User: What is the target?

Model: It is an LpdD-like chaperone-like domain-containing protein from Eubacteriales, possibly just one domain of it.

User: Here are the sequences.

Target: MEVRGTAVVTGNGIVVHLFGGELPHVGSIVVSQPRPSLQAGGGTSCTSSTLNLVGHKDDELARPVAEMLSRKLNQVVVVVAGVHVDAATAQEIRQLSQHGMGVAKRLLEQITDSG

Starting nanobody: QVQLQESGGGLVQAGGSLRLSCAASGSIDYILFMGWYRQAPGKEREFVAGITNNGITNYADSVKGRFTISRDNAKNTVYLQMNSLKPEDTAVYYCAVSSLDVTRGGVIEFEIYDYWGQGTQVTVSS

Predicted complex (target, then binder):
Amino acid sequence: MEVRGTAVVTGNGIVVHLFGGELPHVGSIVVSQPRPSLQAGGGTSCTSSTLNLVGHKDDELARPVAEMLSRKLNQVVVVVAGVHVDAATAQEIRQLSQHGMGVAKRLLEQITDSG
Amino acid sequence: QVQLQESGGGLVQAGGSLRLSCAASGSIDYILFMGWYRQAPGKEREFVAGITNNGITNYADSVKGRFTISRDNAKNTVYLQMNSLKPEDTAVYYCAVSSLDVTRGGVIEFEIYDYWGQGTQVTVSS
Repeated sequence: MEVRGTAVVTGNGIVVHLFGGELPHVGSIVVSQPRPSLQAGGGTSCTSSTLNLVGHKDDELARPVAEMLSRKLNQVVVVVAGVHVDAATAQEIRQLSQHGMGVAKRLLEQITDSG
Repeated sequence: QVQLQESGGGLVQAGGSLRLSCAASGSIDYILFMGWYRQAPGKEREFVAGITNNGITNYADSVKGRFTISRDNAKNTVYLQMNSLKPEDTAVYYCAVSSLDVTRGGVIEFEIYDYWGQGTQVTVSS
């Protein structure tokens, strides 16, 4: 299943929409807010809130995106995800989370324009 | 478009080893994932092993400790070392690659594409 999306950079945050396949929908919303890290040496951590529709596992895709971008950009990030994944196994859920991490890293590169 | 070239399948005795490889080429923006799935006759395709672009690996429980996935990022090539093979490992093995394309405009648009190899037969005789 192909996953698509958009990211909109605003003045005080980032809105990401993740969707896939032929049936767009809303399955999950994750909001991440940056906060100072409790670890020695400082840095940025985040606090996340998730709203899931029953039976959807879109937060496994959405959460890594919201959290990495929020920490790395020190901004509020909202991710709305609607990727249809029927009967997902534990392995498929782990894979979805790892894809989310990769998307987040690539979006971060594009937003910071470091290249 | 991405093209996948698989190699390394064949016939082997139980307890033996095989090494599969799969090279991805073509119009590649960013590879998120490379991995292997398999399909035995009468069964659904199942995940075997995968590796992300930063080296995080995953394995199906049925192959942990026997199979090792690795990746050469410079060549966009993934390998599956299969040791201690069992007749239950007999299947067509498919290389899978997920890529991420990003387009910048007024907003950032992105798509994840999945690509599949043609499959290579692995047969483990008892």

Where is the site?

Model: It spans a helix and the target's N-terminal strand. All three binding loops meet the helix, and CDR3 also pairs with the strand. Every structure and binding effect here is computed, not measured in a laboratory. Numbering is sequential along each chain, and residues are the nanobody's unless marked as the target's.

User: Is p.Tyr30Leu with p.Ile56Leu and p.Phe110Ile an improvement or a regression?

Model: A large predicted regression, with no reliable placement on the target. Originally, Tyr30 in CDR1 rests against target Arg106, Ile56 in CDR2 grazes the helix, and Phe110 in CDR3 nestles among target Val16, Leu18, Val103 and Leu107. Losing either ring could matter. The start remains the reference, the best design so far.

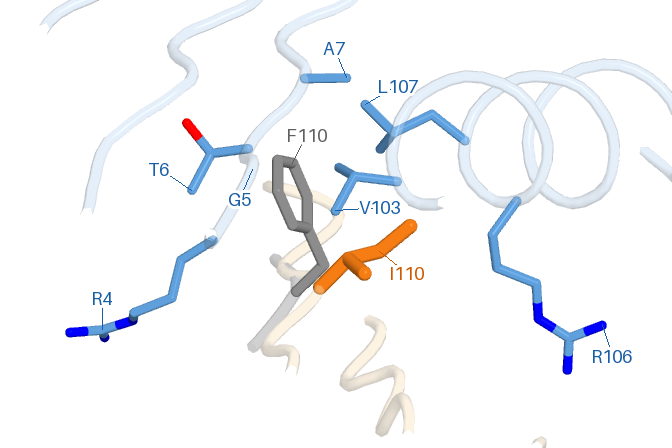
The p.Phe110Ile site, old side chain gray and new orange, with target residues including Val103 and Leu107 in blue. Each close-up shows one of several predicted models, with close polar atoms joined by dashes; the text follows the consensus of the predictions, so the two can differ.

User: Is a design with p.Asp29Arg, p.Ile56Arg, p.Ile108Thr and p.Tyr113His worth pursuing?

Model: No, predicted binding is far worse, and its placement uncertain. Asp29 forms a salt bridge with target Arg106, which arginine could repel, and threonine offers target Ile111 less nonpolar surface than Ile108 does. Neither effect is isolated.

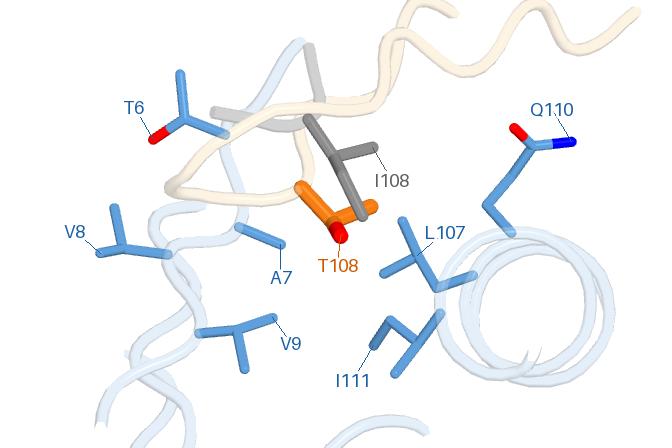
The p.Ile108Thr variant laid onto the reference pose, near target Ala7 and Ile111.

User: What would you expect from p.Phe110Ser alone?

Model: Expect much weaker binding, with no dependable pose. Small, polar serine probably leaves the ring's hydrophobic pocket between strand and helix unfilled.

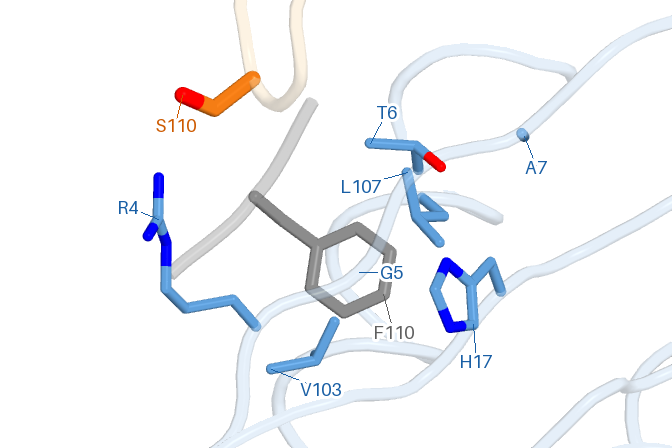
The p.Phe110Ser site with target Gly5, Val103 and Leu107.

User: Does p.Phe33Trp weaken or strengthen the association?

Model: It strengthens it in the prediction, and becomes the reference. Phe33 in CDR1 leans on target Gln95, while tryptophan only brushes target Gln95, Gln98 and His99. The broader ring may cover the helix better, though such light contacts hardly explain the gain.

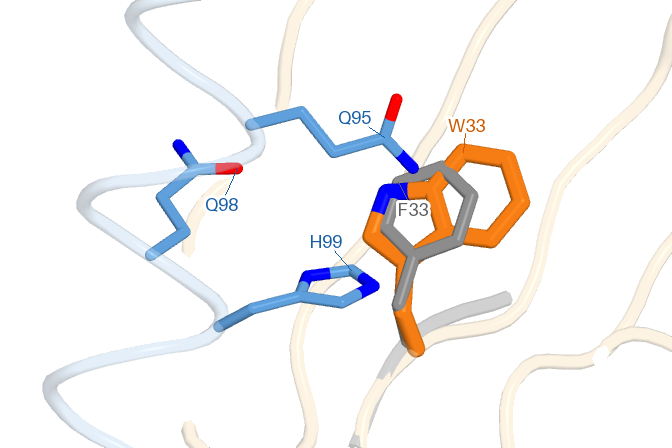
The p.Phe33Trp site with target Gln95, Gln98 and His99.

User: Is p.Trp33His an improvement or a regression?

Model: A large computed regression, without a settled pose. Histidine is smaller and more polar than tryptophan or phenylalanine, suggesting that this spot near target Gln95 prefers a hydrophobic ring.

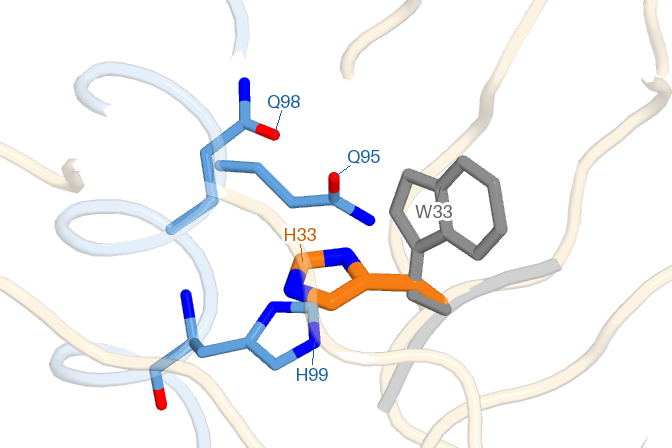
The p.Trp33His variant laid onto the reference pose, near target Gln95 and His99.

User: Is p.Tyr30Phe with p.Asn58Asp and p.Arg104Lys worth pursuing?

Model: Yes, it is predicted to bind better, and all three carry forward. Asn58 in CDR2 only skims target Arg94, whereas negatively charged aspartate forms a salt bridge with it. Phe30 reaches target Gly102 and Lys105 as well as Arg106, and Lys104 in CDR3 keeps a hydrogen bond to the backbone of target Gln110. The new bridge plausibly helps, but is not tested alone.

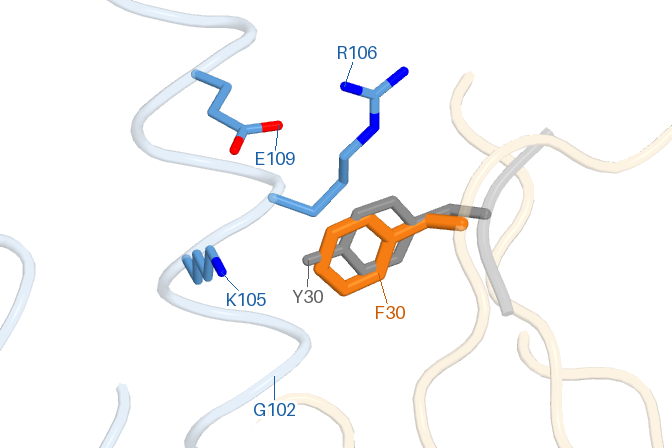
The p.Tyr30Phe site with target Gly102, Lys105 and Arg106.

User: What would you expect from p.Asn53Trp, p.Ser98Thr, p.Val107Ile and p.Tyr113Lys?

Model: Expect stronger binding, probably; this becomes the reference. In CDR2, Trp53 trades a hydrogen bond to target Lys105 for packing against target Gly102 and Lys105, where glycine may leave room for a flat ring. In CDR3, Thr98 likewise swaps a hydrogen bond for packing at target His99, Ile107 still meets target Thr6 and Val8, and Lys113 grazes the target's N-terminus. The credit cannot be divided.

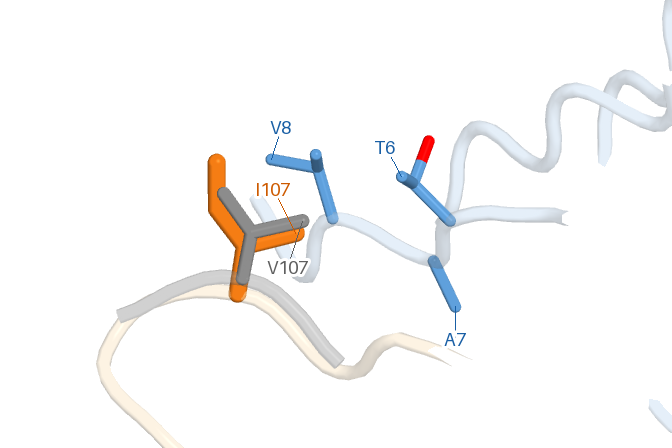
The p.Val107Ile site with target Thr6, Ala7 and Val8.

User: Do p.Trp53Val, p.Thr98Leu and p.Glu109Tyr weaken or strengthen the association?

Model: They greatly weaken the modelled association. Val53 loses tryptophan's helix contacts, perhaps through shorter reach, and CDR1 sheds contacts too. Leu98 still meets target His99 and Tyr109 settles against target Thr6, apparently without compensating.

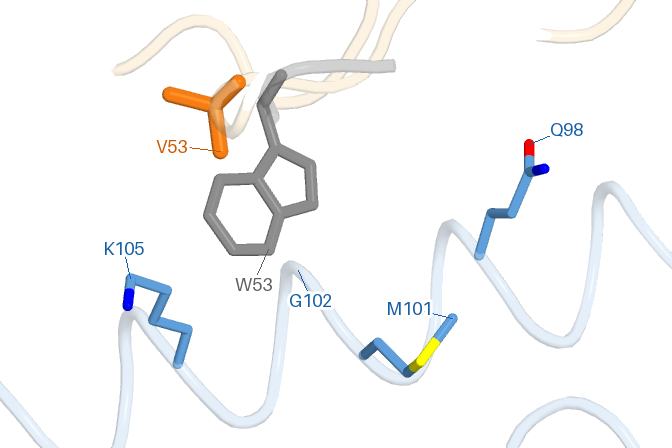
The p.Trp53Val site with target Gly102 and Lys105.

User: Are p.Phe30Tyr, p.Trp53Ser, p.Lys104Arg and p.Asp114Thr together an improvement or a regression?

Model: A predicted regression. Ser53 has no lasting contact, Tyr30 loses target Lys105, and Thr114 lacks aspartate's hydrogen bonds to target Met1. Arg104 still bonds to target Gln110. Any of the losses could contribute.

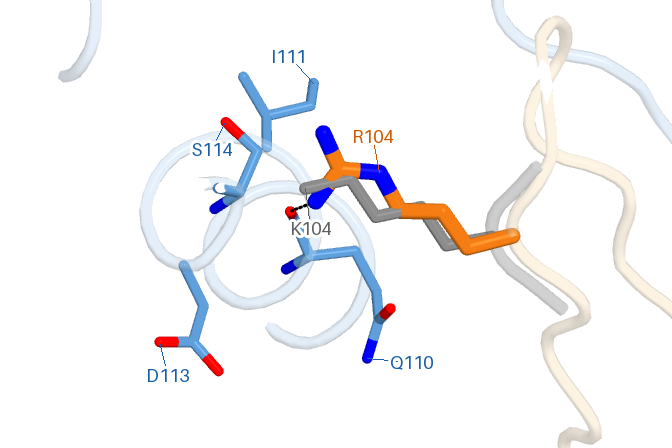
The p.Lys104Arg site with target Gln110, Asp113 and Ser114.

User: Is a design with p.Trp33Tyr, p.Asp58Leu, p.Thr98Asn and p.Phe110Thr worth pursuing?

Model: No, computed binding is far worse, with no trustworthy pose. Leucine cannot keep the salt bridge to target Arg94, and threonine probably underfills Phe110's pocket. The other mutations may disturb packing at target His99.

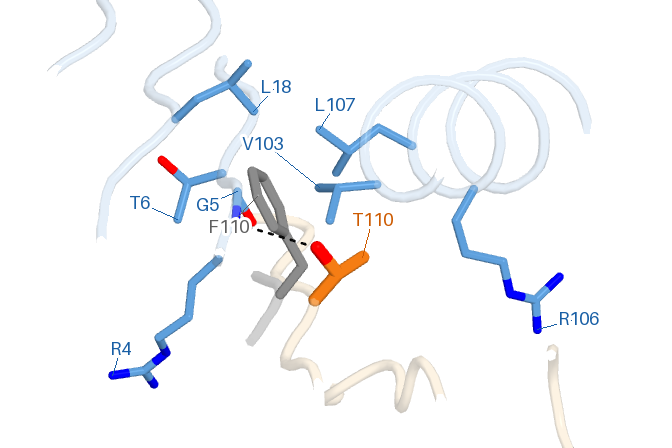
The p.Phe110Thr site with target Leu18, Val103 and Leu107.

User: What would you expect from p.Leu32Ile, p.Lys104Glu and p.Phe110Asn?

Model: Expect much weaker binding; no clear arrangement emerges. Polar asparagine likely suits the hydrophobic pocket poorly, and glutamate cannot donate lysine's hydrogen bonds to the backbone of target Gln110 and Asp113.

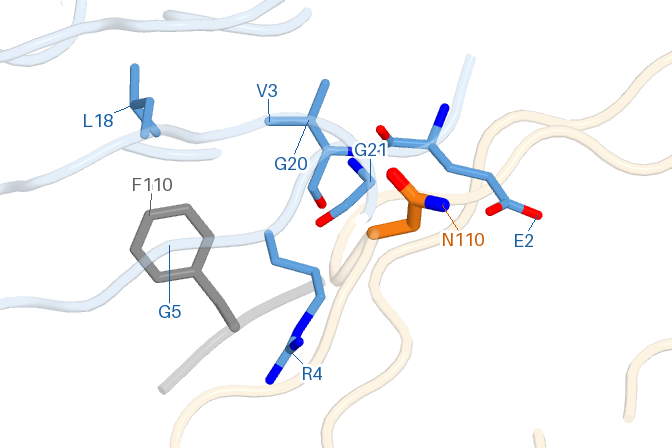
The p.Phe110Asn variant laid onto the reference pose, near target Val3, Arg4 and Leu18.

User: Do p.Phe30Asn, p.Thr98Trp, p.Ile108Leu and p.Phe110Lys weaken or strengthen the association?

Model: They sharply weaken it in the prediction, leaving the pose unresolved. Burying lysine's charge in the pocket would probably be costly, and Asn30 removes the ring beside target Lys105 and Arg106, although the causes are entangled.

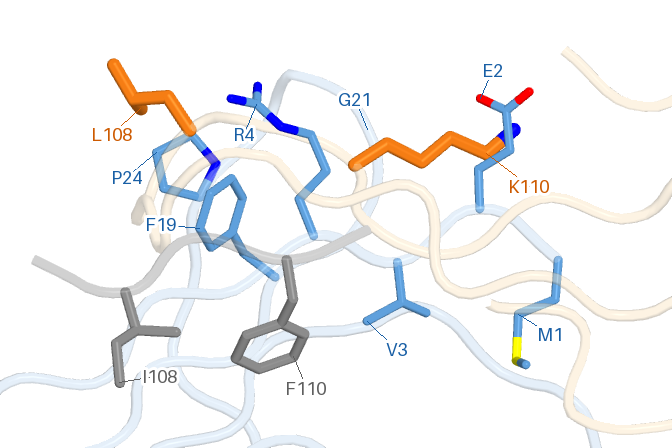
The variant with p.Phe110Lys and p.Ile108Leu laid onto the reference pose, near target Glu2, Val3 and Phe19.

User: Is p.Phe30Tyr with p.Trp53Asn and p.Ile56Arg an improvement or a regression?

Model: A modelled regression. Tyr30 retains only target Arg106, and neither Asn53 nor Arg56 holds a stable contact. Ile56 merely skims target Gln98, so losing tryptophan's packing seems the likelier cause.

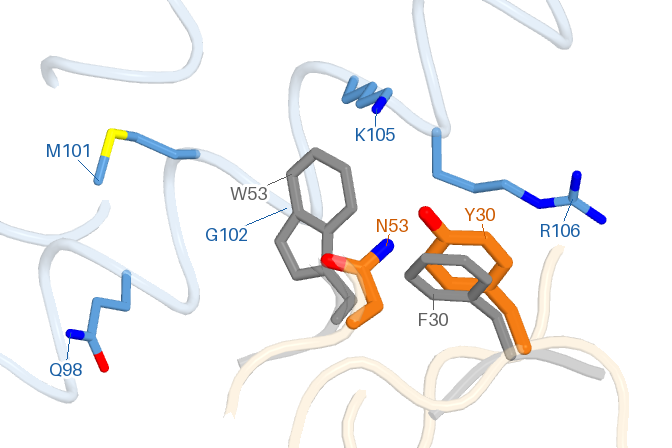
The p.Phe30Tyr and p.Trp53Asn sites with target Gly102, Lys105 and Arg106.

User: Is p.Leu32Tyr worth pursuing?

Model: No, it is predicted to bind far worse. Both side chains lie against target His99 and Gly102, so local contacts do not explain it. The bulkier ring may shift the nanobody, since Asp114 loses its backbone pairing with target Met1.

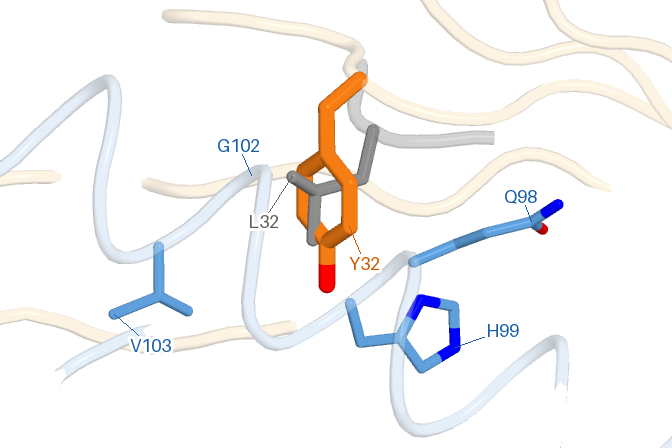
The p.Leu32Tyr site with target His99 and Gly102.

User: What would you expect from p.Phe30Met, p.Leu32Ile and p.Phe110Ser?

Model: Expect much weaker binding, with no convincing placement. Serine at 110 is damaging alone in an earlier design, so this says little about the two CDR1 mutations facing the helix.

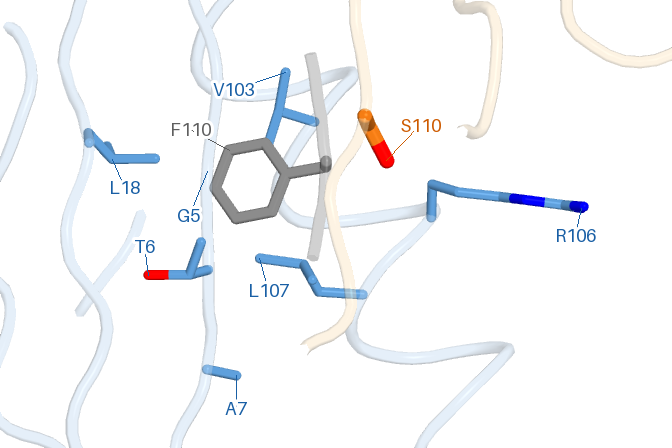
The p.Phe110Ser site with target Leu18, Val103 and Leu107.

User: Do p.Lys104Thr, p.Ile107Tyr and p.Ile112Lys weaken or strengthen the association?

Model: They greatly weaken the computed association, and the pose is uncertain. Ile112 pairs its backbone with target Val3 and rests against target Val3 and Val103, nonpolar surroundings that probably disfavor lysine. Shortening residue 104 or enlarging 107 may also cost something.

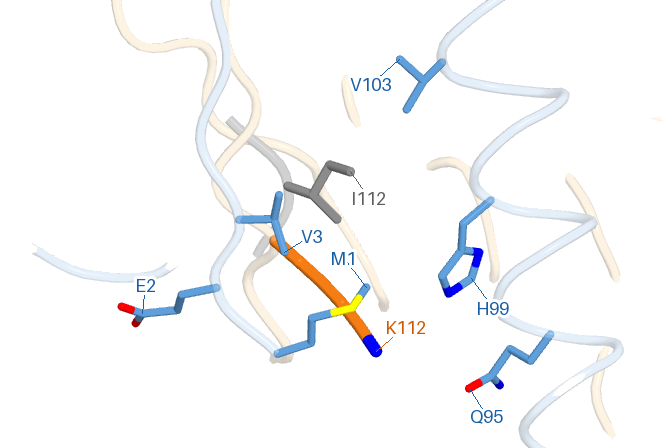
The p.Ile112Lys variant laid onto the reference pose, near target Val3 and Val103.

User: Is p.Phe30Tyr alone an improvement or a regression?

Model: Neither; predicted binding is about level, and the reference stays. Tyrosine keeps target Arg106 but loses target Lys105, so that contact appears dispensable. Earlier setbacks involving this mutation therefore probably stem from its companions, which both times include replacing Trp53.

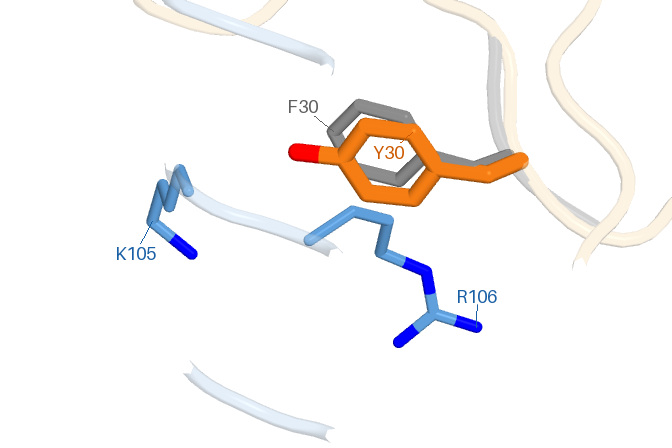
The p.Phe30Tyr site with target Lys105 and Arg106.

User: Which design is best overall?

Model: The one carrying p.Tyr30Phe, p.Phe33Trp, p.Asn53Trp, p.Asn58Asp, p.Ser98Thr, p.Arg104Lys, p.Val107Ile and p.Tyr113Lys. It is predicted to bind far better than the start, with a confidently modelled interface.

Its sequence: QVQLQESGGGLVQAGGSLRLSCAASGSIDFILWMGWYRQAPGKEREFVAGITWNGITDYADSVKGRFTISRDNAKNTVYLQMNSLKPEDTAVYYCAVTSLDVTKGGIIEFEIKDYWGQGTQVTVSS

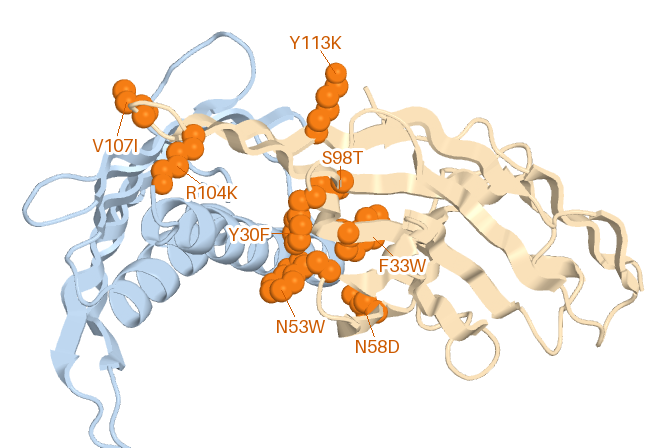
The whole final complex, target pale blue and nanobody pale orange, with side chains that differ from the start as orange spheres.

User: What does this target want from a binder?

Model: The predictions favor a CDR3 that pairs the backbones of residues 108, 110, 112 and 114 with the target's N-terminal strand, setting Phe110 in the hydrophobic pocket and nonpolar Ile112 nearby. Along the helix, they favor tryptophan at 33, leucine at 32, and either phenylalanine or tyrosine at 30. Less directly, combined mutations support tryptophan at 53, aspartates at 29 and 58 facing target Arg106 and Arg94, and a long hydrogen bond donor at 104.

They disfavor histidine at 33, tyrosine at 32 and possibly lysine at 112. Most consistently, every design that replaces Phe110 is predicted to bind far worse.